# Reading a minibinder interface on a peptidase C39 domain

The target is a bacterial peptidase C39 domain-containing protein.

Target sequence: MLAGVPFHPQEDHQCGPASLATVLNYLGDPVTPEDIAGAIFRPGLRGTVSLDLALYPRGRGFSTRFFRGSPADVAAAVDAGTPLLVMIDYGFSGVHLFHYMVVTGYDGEGVRVNSGRQREQRISWARFLSDWSGADNWALLVERKPGRTPSQEKGQTPGQKQDQGSR

Starting minibinder: MREEIKEKVRELIEEYRPEILKAISNGIDVPVIDQIMFRIYLEVAKEIGEEEYDDLAKFIIEEMLKFVAENANR

Backbone model:
Amino acid sequence: MLAGVPFHPQEDHQCGPASLATVLNYLGDPVTPEDIAGAIFRPGLRGTVSLDLALYPRGRGFSTRFFRGSPADVAAAVDAGTPLLVMIDYGFSGVHLFHYMVVTGYDGEGVRVNSGRQREQRISWARFLSDWSGADNWALLVERKPGRTPSQEKGQTPGQKQDQGSR
Amino acid sequence: MREEIKEKVRELIEEYRPEILKAISNGIDVPVIDQIMFRIYLEVAKEIGEEEYDDLAKFIIEEMLKFVAENANR
């Protein structure tokens, strides 16, 4: 279970920037949802796309992995000390209702998420995995690049985070 | 990025043509277009190293935007 994960209230699909800001803030970058949204907006689509969420952190001293996730990936991210950004689909009958969540914890019964205006909401594994499959198990892992200082950092201590092993 | 990787992206966009055309038939269903791009990214990323992932993502967005512009309300 992660402690101290920030909470940025969010609206439906357009909550991508808020969810990414939550993850980046936890990793020491105080960027705002508005900064992210302004940077990645695509006028040609009149919106934002999730590939840009994967690109944005790379310019700020982070690496990203954009992938089809599993329960093991949730556990690995949380155990390594980072929240996992996921997208789920609340829709059915051919109607999509995509929504971003930040996974902040897990146990044998399910996951704990920041989702929309709900903080640290518990969701069973069965419900989470069903909704997650509707969005192709969409997952984004953000990690600090080895040996780099983020644009703003806590601690002010130069260190080799890469050498600490399990994260 | 190697030309064969770029051609793979274009081929995958073409394979999704019916789904893309449906998604843009009455305005742009951005979430559906976004999920198609995610699937293309996952497929192509298997064939390249991590150092090319940014270029891949940019190329997919660029090609999809061109495809949509060429086919929207035309």
């Amino acid at each position: 279970m992660l402690a101290g994960v920030p909470f940025h209230p969010q609206e439906d699909h357009q909550c991508g920037p808020a969810s990414l800001a939550t993850v980046l803030n936890y990793l020491g970058d105080p960027v705002t949802p508005e900064d992210i949204a302004g940077a990645i907006f695509r006028p040609g689509l009149r919106g934002t796309v999730s590939l840009d969420l994967a690109l944005y952190p790379r310019g700020r001293g982070f690496s990203t992995r954009f992938f089809r996730g599993s329960p093991a990936d949730v556990a690995a991210a949380v155990d390594a000390g980072t929240p996992l950004l996921v997208m789920i689909d609340y829709g059915f009958s051919g109607v999509h209702l995509f929504h971003y969540m930040v996974v902040t914890g897990y146990d044998g019964e399910g996951v704990r998420v920041n989702s929309g205006r709900q903080r640290e909401q518990r969701i069973s594994w069965a419900r989470f995995l069903s909704d997650w499959s509707g969005a192709d198990n969409w997952a984004l892992l953000v990690e600090r690049k080895p040996g780099r200082t983020p644009s703003q950092e806590k601690g002010q201590t130069p260190g080799q985070k890469q050498d600490q092993g399990s994260r | 990025m190697r030309e064969e990787i770029k051609e793979k992206v274009r081929e995958l966009i073409e394979e999704y043509r019916p789904e893309i055309l449906k998604a843009i038939s009455n305005g742009i269903d951005v979430p559906v277009i976004d999920q198609i791009m995610f699937r293309i990214y996952l497929e192509v990323a298997k064939e390249i190293g991590e150092e090319e992932y940014d270029d891949l993502a940019k190329f997919i967005i660029e090609e999809m935007l061109k495809f949509v512009a060429e086919n929207a309300n035309r």

All structures and outcomes here are computed predictions, with no assay behind them.

## The target's hydrophobic surface

What happens with Phe38Glu + Lys58Tyr, given that binder Phe38, on the second helix, rests against target Phe66, Phe67, Asp136 and Trp138, and binder Lys58, on the third, touches target Leu55? The modelled interaction gets weaker, so the start remains the baseline. Glu38 hydrogen-bonds to target Ser50 and Trp138 but loses Phe67 and Asp136, while Tyr58 keeps the Leu55 contact. A charged group is probably a poor substitute for a ring in this aromatic patch.

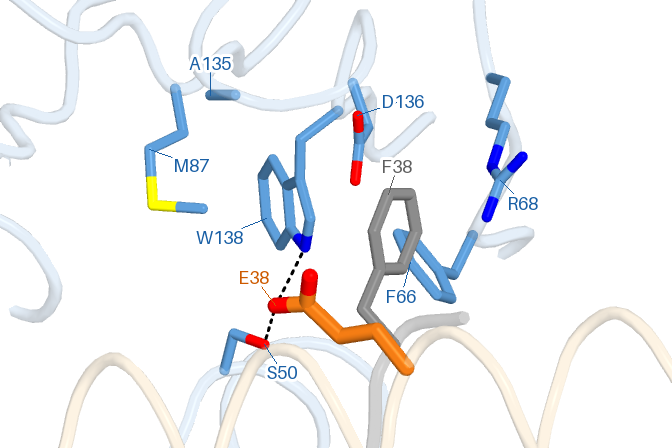
Phe38Glu near target Ser50, Phe66 and Trp138, with the old side chain gray, the new one orange and target residues blue. The close-ups each come from a single predicted structure, whose polar contacts are dashed; the text follows the consensus of the predictions, so the two can differ.

Binder Ile28, in a loop, touches target Leu45, and binder Ile60, on the third helix, touches target Leu51. How does Ile28Ala + Ile60Trp fare? It underperforms in silico. Ala28 has no lasting contact, while Trp60 still meets Leu51. Lost hydrophobic cover for Leu45 is a plausible cost, though the bulky tryptophan may contribute.

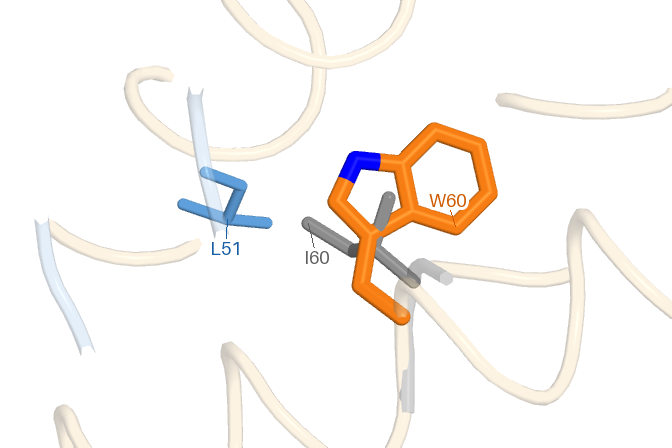
Ile60Trp beside target Leu51.

## Binder position 35 and the target's charged residues

What about Val30Ile + Gln35Asn on the second helix, where Val30 touches target Leu45 and Gln35 lies against target Phe98 and Ala135? The pair is predicted to be harmless, and the baseline stays. Ile30 adds target Gly47, and Asn35 exchanges Ala135 for a hydrogen bond to target Asp136. Both mutations preserve the side chain's character, which may be why little changes.

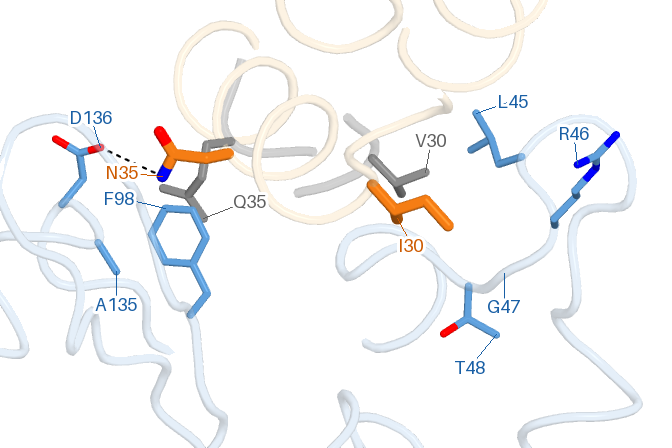
Val30Ile + Gln35Asn with target Leu45, Gly47, Phe98 and Asp136.

Does Gln35Met + Glu50Leu matter, replacing that same glutamine and a third-helix glutamate with no regular target partner? The modelled interaction stays about level, and neither mutation is kept. Met35 touches target Phe98, Ala135 and Asp136, while Leu50 only grazes target Arg58. Position 35 seems to accept polar and nonpolar side chains that reach Phe98.

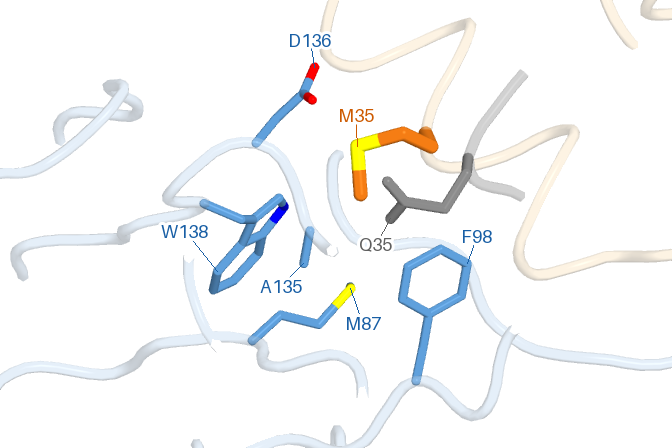
Gln35Met among target Phe98, Ala135 and Asp136.

Binder Leu42, on the second helix, leans on target Phe67 and Arg68. What follows from Leu42Lys + Ile60Pro, which also replaces a partner of target Leu51? The mutant is predicted to be very harmful. Lys42 forms a salt bridge with target Asp136 but sits near the positive Arg68, and Pro60 loses Leu51. Charge repulsion and proline's tendency to disrupt helices could both be responsible.

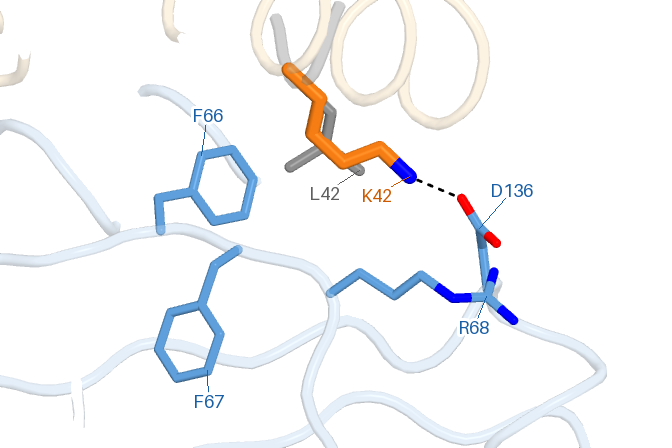
Leu42Lys near target Phe67, Arg68 and Asp136.

Where does Gln35Asn + Tyr53Asp lead, with Gln35 on target Phe98 and Ala135, and third-helix Tyr53 making no stable contact? It ties with the baseline in silico and is set aside. Asn35 again hydrogen-bonds to target Asp136, and Asp53 forms a salt bridge with target Arg58. New polar pairs may gain little because their partners must give up contact with water.

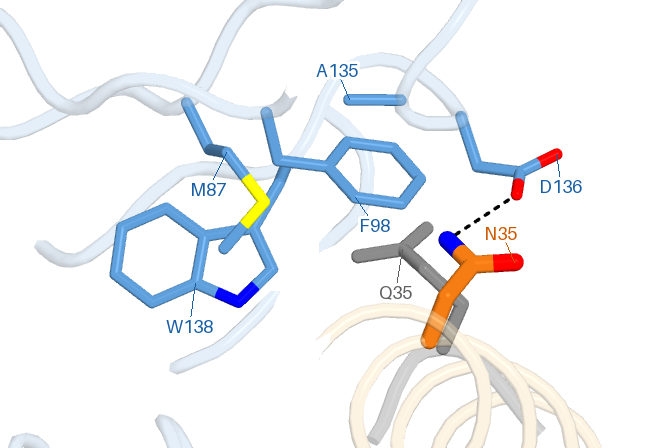
Gln35Asn beside target Phe98, Ala135 and Asp136.

## Around target Val49, Ser50 and Leu51

Binder Tyr41 touches target Leu51 and Phe66, while binder Ile61 sits against target Arg42, Val49 and Leu51. What does Tyr41Phe + Ile61His do? The modelled interaction gets much weaker. Both new residues keep those neighbors, and His61 even hydrogen-bonds to Arg42, so their contacts do not explain the drop. A polar ring may suit this site poorly, or the tyrosine hydroxyl may matter.

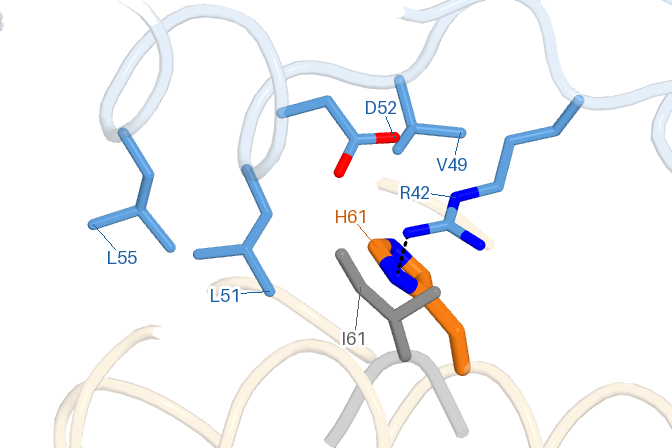
Ile61His among target Arg42, Val49 and Leu51.

How about Asp34Leu + Leu65Tyr? Binder Asp34, on the second helix, touches target Val49 and hydrogen-bonds to the side chain and backbone of target Ser50, while third-helix Leu65 covers target Leu45. This mutant underperforms badly in silico. Leu34 retains only Val49, whereas Tyr65 spreads over target Arg42, Gly44 and Leu45. Leucine's side chain cannot accept hydrogen bonds, making the loss of Ser50 a likely cause.

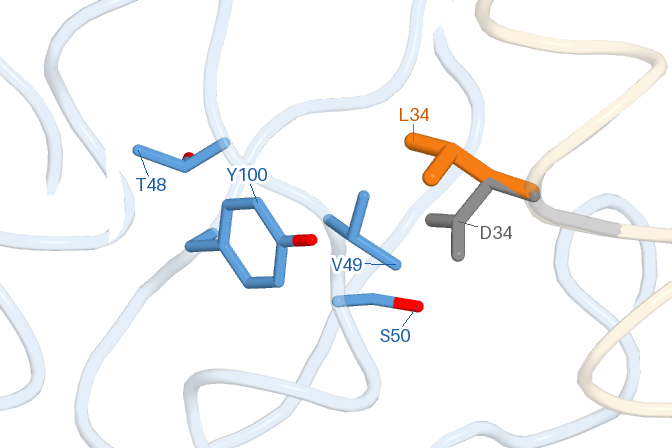
Asp34Leu near target Val49 and Ser50, with the old binder laid onto the new pose.

## The binder's second helix and the target's strands

With binder Phe38 in the aromatic patch and binder Lys58 on target Leu55, what comes of Phe38Trp + Lys58Arg? The pair is predicted to be helpful and becomes the baseline. Trp38 keeps the phenylalanine's partners and adds target Arg68, while binder Arg58 stays on Leu55. The larger ring may cover the patch well, but its effect cannot be separated from the arginine's.

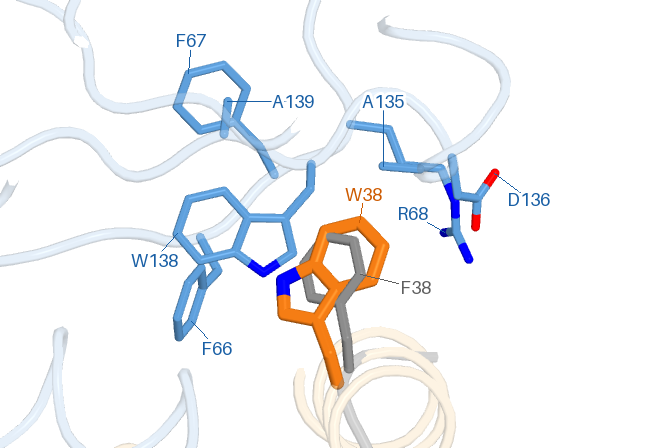
Phe38Trp among target Phe66, Phe67, Arg68 and Trp138.

Binder Leu42 now touches target Phe66, Phe67 and Arg68, and binder Ile60 still meets target Leu51. How does Leu42Glu + Ile60Thr compare? The modelled interaction weakens. Glu42 makes a salt bridge with Arg68 but leaves the phenylalanines, and Thr60 remains on Leu51. Matching a charge apparently does not repay the hydrophobic surface given up at these positions.

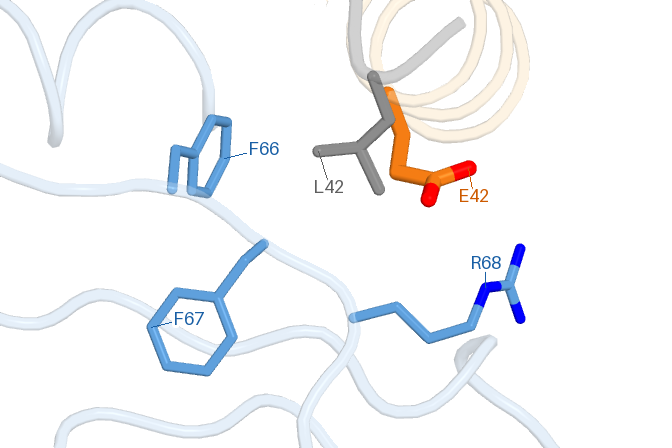
Leu42Glu beside target Phe66, Phe67 and Arg68.

What is the effect of Pro31Gln + Arg39Lys, where Pro31 rests on target Phe98 and Arg39 only brushes target Arg68 and Asp136? The mutant outperforms in silico, and both mutations join the baseline. Gln31 stays on Phe98, and Lys39 just reaches Asp136. Elsewhere, binder Ile28, Val30 and Leu65 gain target Arg46, Gly47 and Gly44, respectively, suggesting a closer fit against that loop.

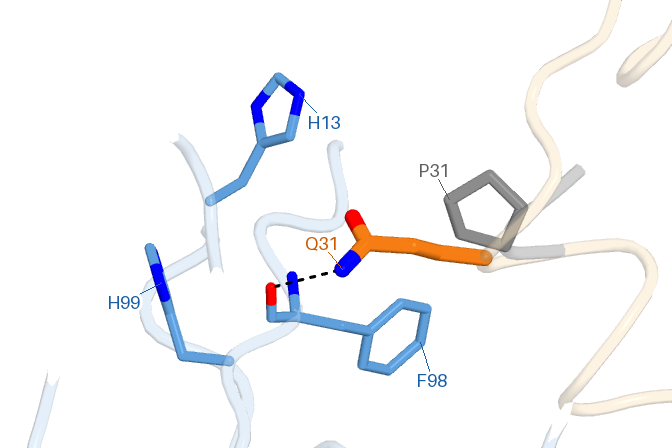
Pro31Gln near target His13, Phe98 and His99.

Binder Trp38 spans the aromatic patch, and binder Leu42 lies against target Arg68. What does Trp38Tyr + Leu42Lys bring? It is predicted to be harmful. Tyr38 holds only target Phe66 and Trp138, while Lys42 leaves Arg68 for a salt bridge with target Asp136. Reduced packing by more polar side chains is a reasonable explanation.

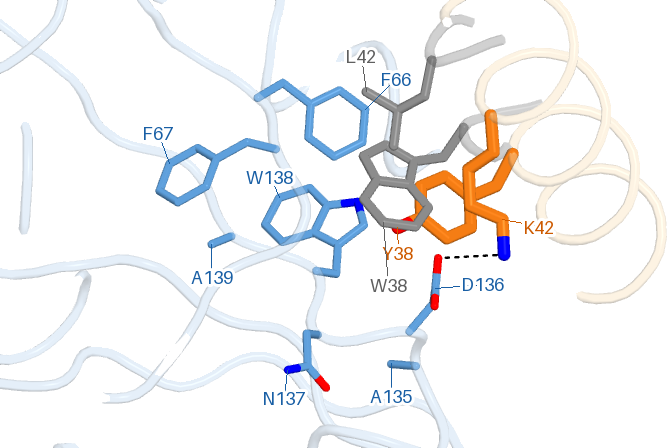
Trp38Tyr + Leu42Lys with target Phe66, Phe67, Asp136 and Trp138.

## The target loop from Arg42 to Val49

How does the interface respond to Ile61Glu + Leu65His, when third-helix Ile61 touches target Arg42 and Leu51, and binder Leu65 touches target Gly44 and Leu45? The modelled interaction becomes far weaker. Glu61 pairs with Arg42 and hydrogen-bonds to the backbone of target Asp52, but lies near that residue's negative charge. His65 loses hold of the loop. Repulsion and lost packing probably outweigh the new bonds.

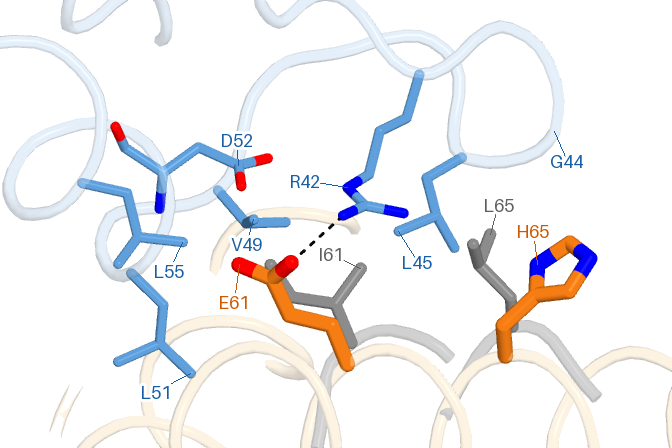
Ile61Glu + Leu65His near target Arg42, Leu45, Leu51 and Asp52.

Binder Val30 meets target Leu45 and Gly47, and binder Asp34 bonds to target Ser50. What happens under Val30Glu + Asp34Phe? The mutant falls far below the baseline in silico. Glu30 touches target Arg46 instead, and Phe34 lies along target Leu45, Gly47, Thr48 and Val49 without bonding to Ser50. Broader contact seems no substitute for those hydrogen bonds, though binder Ile28 and Val68 also lose Leu45.

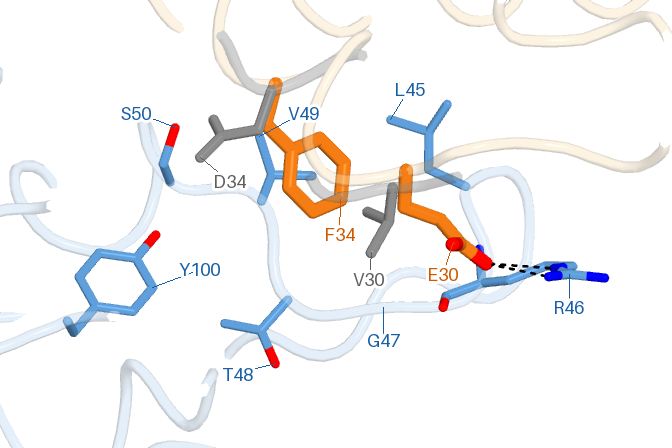
Val30Glu + Asp34Phe along target Leu45 through Ser50.

And Ile61Lys + Leu65Lys, replacing the isoleucine on target Arg42 and Leu51 and the leucine on target Gly44 and Leu45? The pair is predicted to be severely harmful. Lys61 forms a salt bridge with target Asp52 but approaches the positive Arg42, and Lys65 finds no stable partner. With opposite target charges flanking position 61, either charge placed there probably meets some repulsion.

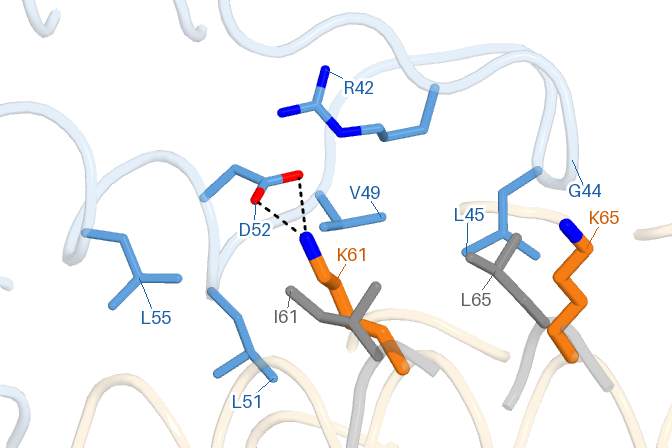
Ile61Lys + Leu65Lys with target Arg42, Gly44, Leu45 and Asp52.

## Around target Leu51 and Phe66

What results from Trp38Phe + Ala57Lys, with Trp38 covering the aromatic patch and target Arg68, and third-helix Ala57 touching target Leu51 and Leu55? The modelled interaction gets stronger, making this mutant the baseline. Phe38 gives up Arg68, while Lys57 keeps the alanine's partners and adds target Ala54 and Phe66. Lysine's long hydrocarbon stem may supply useful packing, although neither mutation is tested alone.

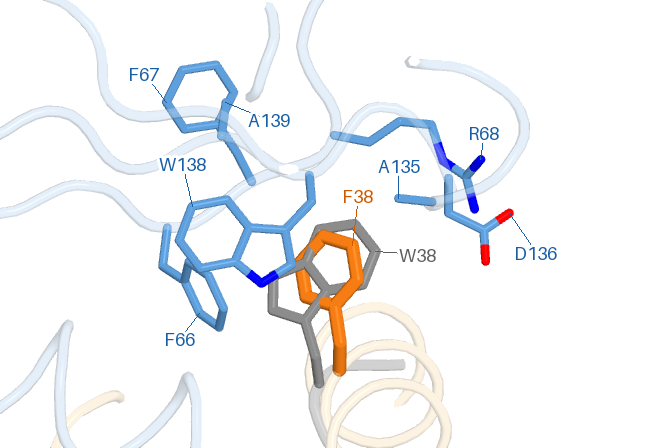
Trp38Phe among target Phe66, Phe67, Arg68 and Trp138.

Binder Val30 sits by target Leu45 and Gly47, and binder Tyr41 by target Leu51 and Phe66. How does Val30Gln + Tyr41Pro turn out? It underperforms by a wide margin in silico. Pro41 keeps the tyrosine's partners, but Gln30 merely skims target Arg46 and Gly47. The binder shifts, gaining target His96 as its own Ile28 leaves the loop. Proline may distort the second helix, and glutamine may fit the loop poorly.

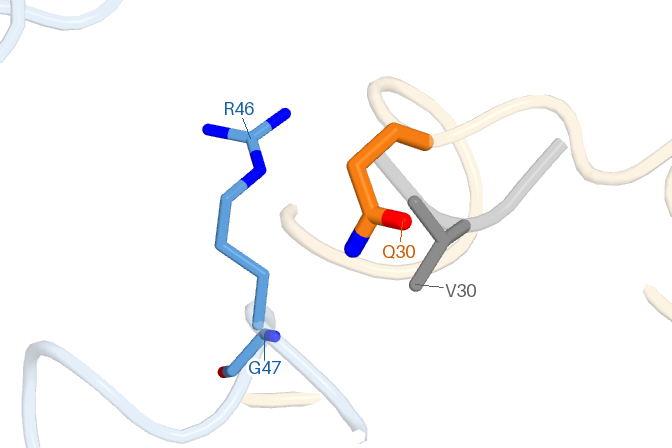
Val30Gln near target Arg46 and Gly47, with the old binder laid onto the new pose.

## The interface as a whole

The best design carries Pro31Gln + Arg39Lys + Ala57Lys + Lys58Arg, with position 38 back at phenylalanine, and far outperforms the start in silico.

Its sequence: MREEIKEKVRELIEEYRPEILKAISNGIDVQVIDQIMFKIYLEVAKEIGEEEYDDLKRFIIEEMLKFVAENANR

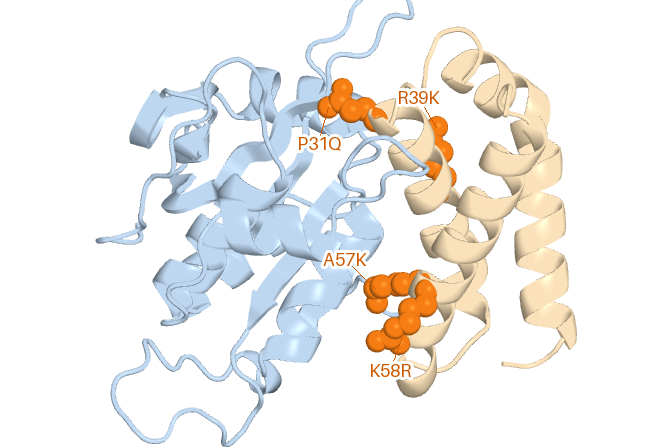
The final complex, with the target pale blue, the binder pale orange and side chains that differ from the start as orange spheres.

What does this target want from a binder? Since mutations come in pairs, each preference is an inference. On the binder's second helix, the predictions favor Asp34 bonding to target Ser50, phenylalanine or tryptophan at 38 in the aromatic patch, and Tyr41 and Leu42 alongside. They favor aliphatic side chains at binder positions 28, 30 and 65 around target Leu45, and isoleucine at 60 and 61 against target Leu51.

Around this core, they favor binder Gln31 on target Phe98, binder Lys39 near target Asp136, and long side chains, lysine at 57 and arginine at 58, over target Leu55. Binder position 35 is tolerant, taking glutamine, asparagine or methionine.

The predictions disfavor proline within the helices at binder positions 41 and 60, hydrophobic replacements for Asp34, and charged or more polar residues at 30, 38, 42, 61 and 65, even where these offer a new salt bridge or hydrogen bond.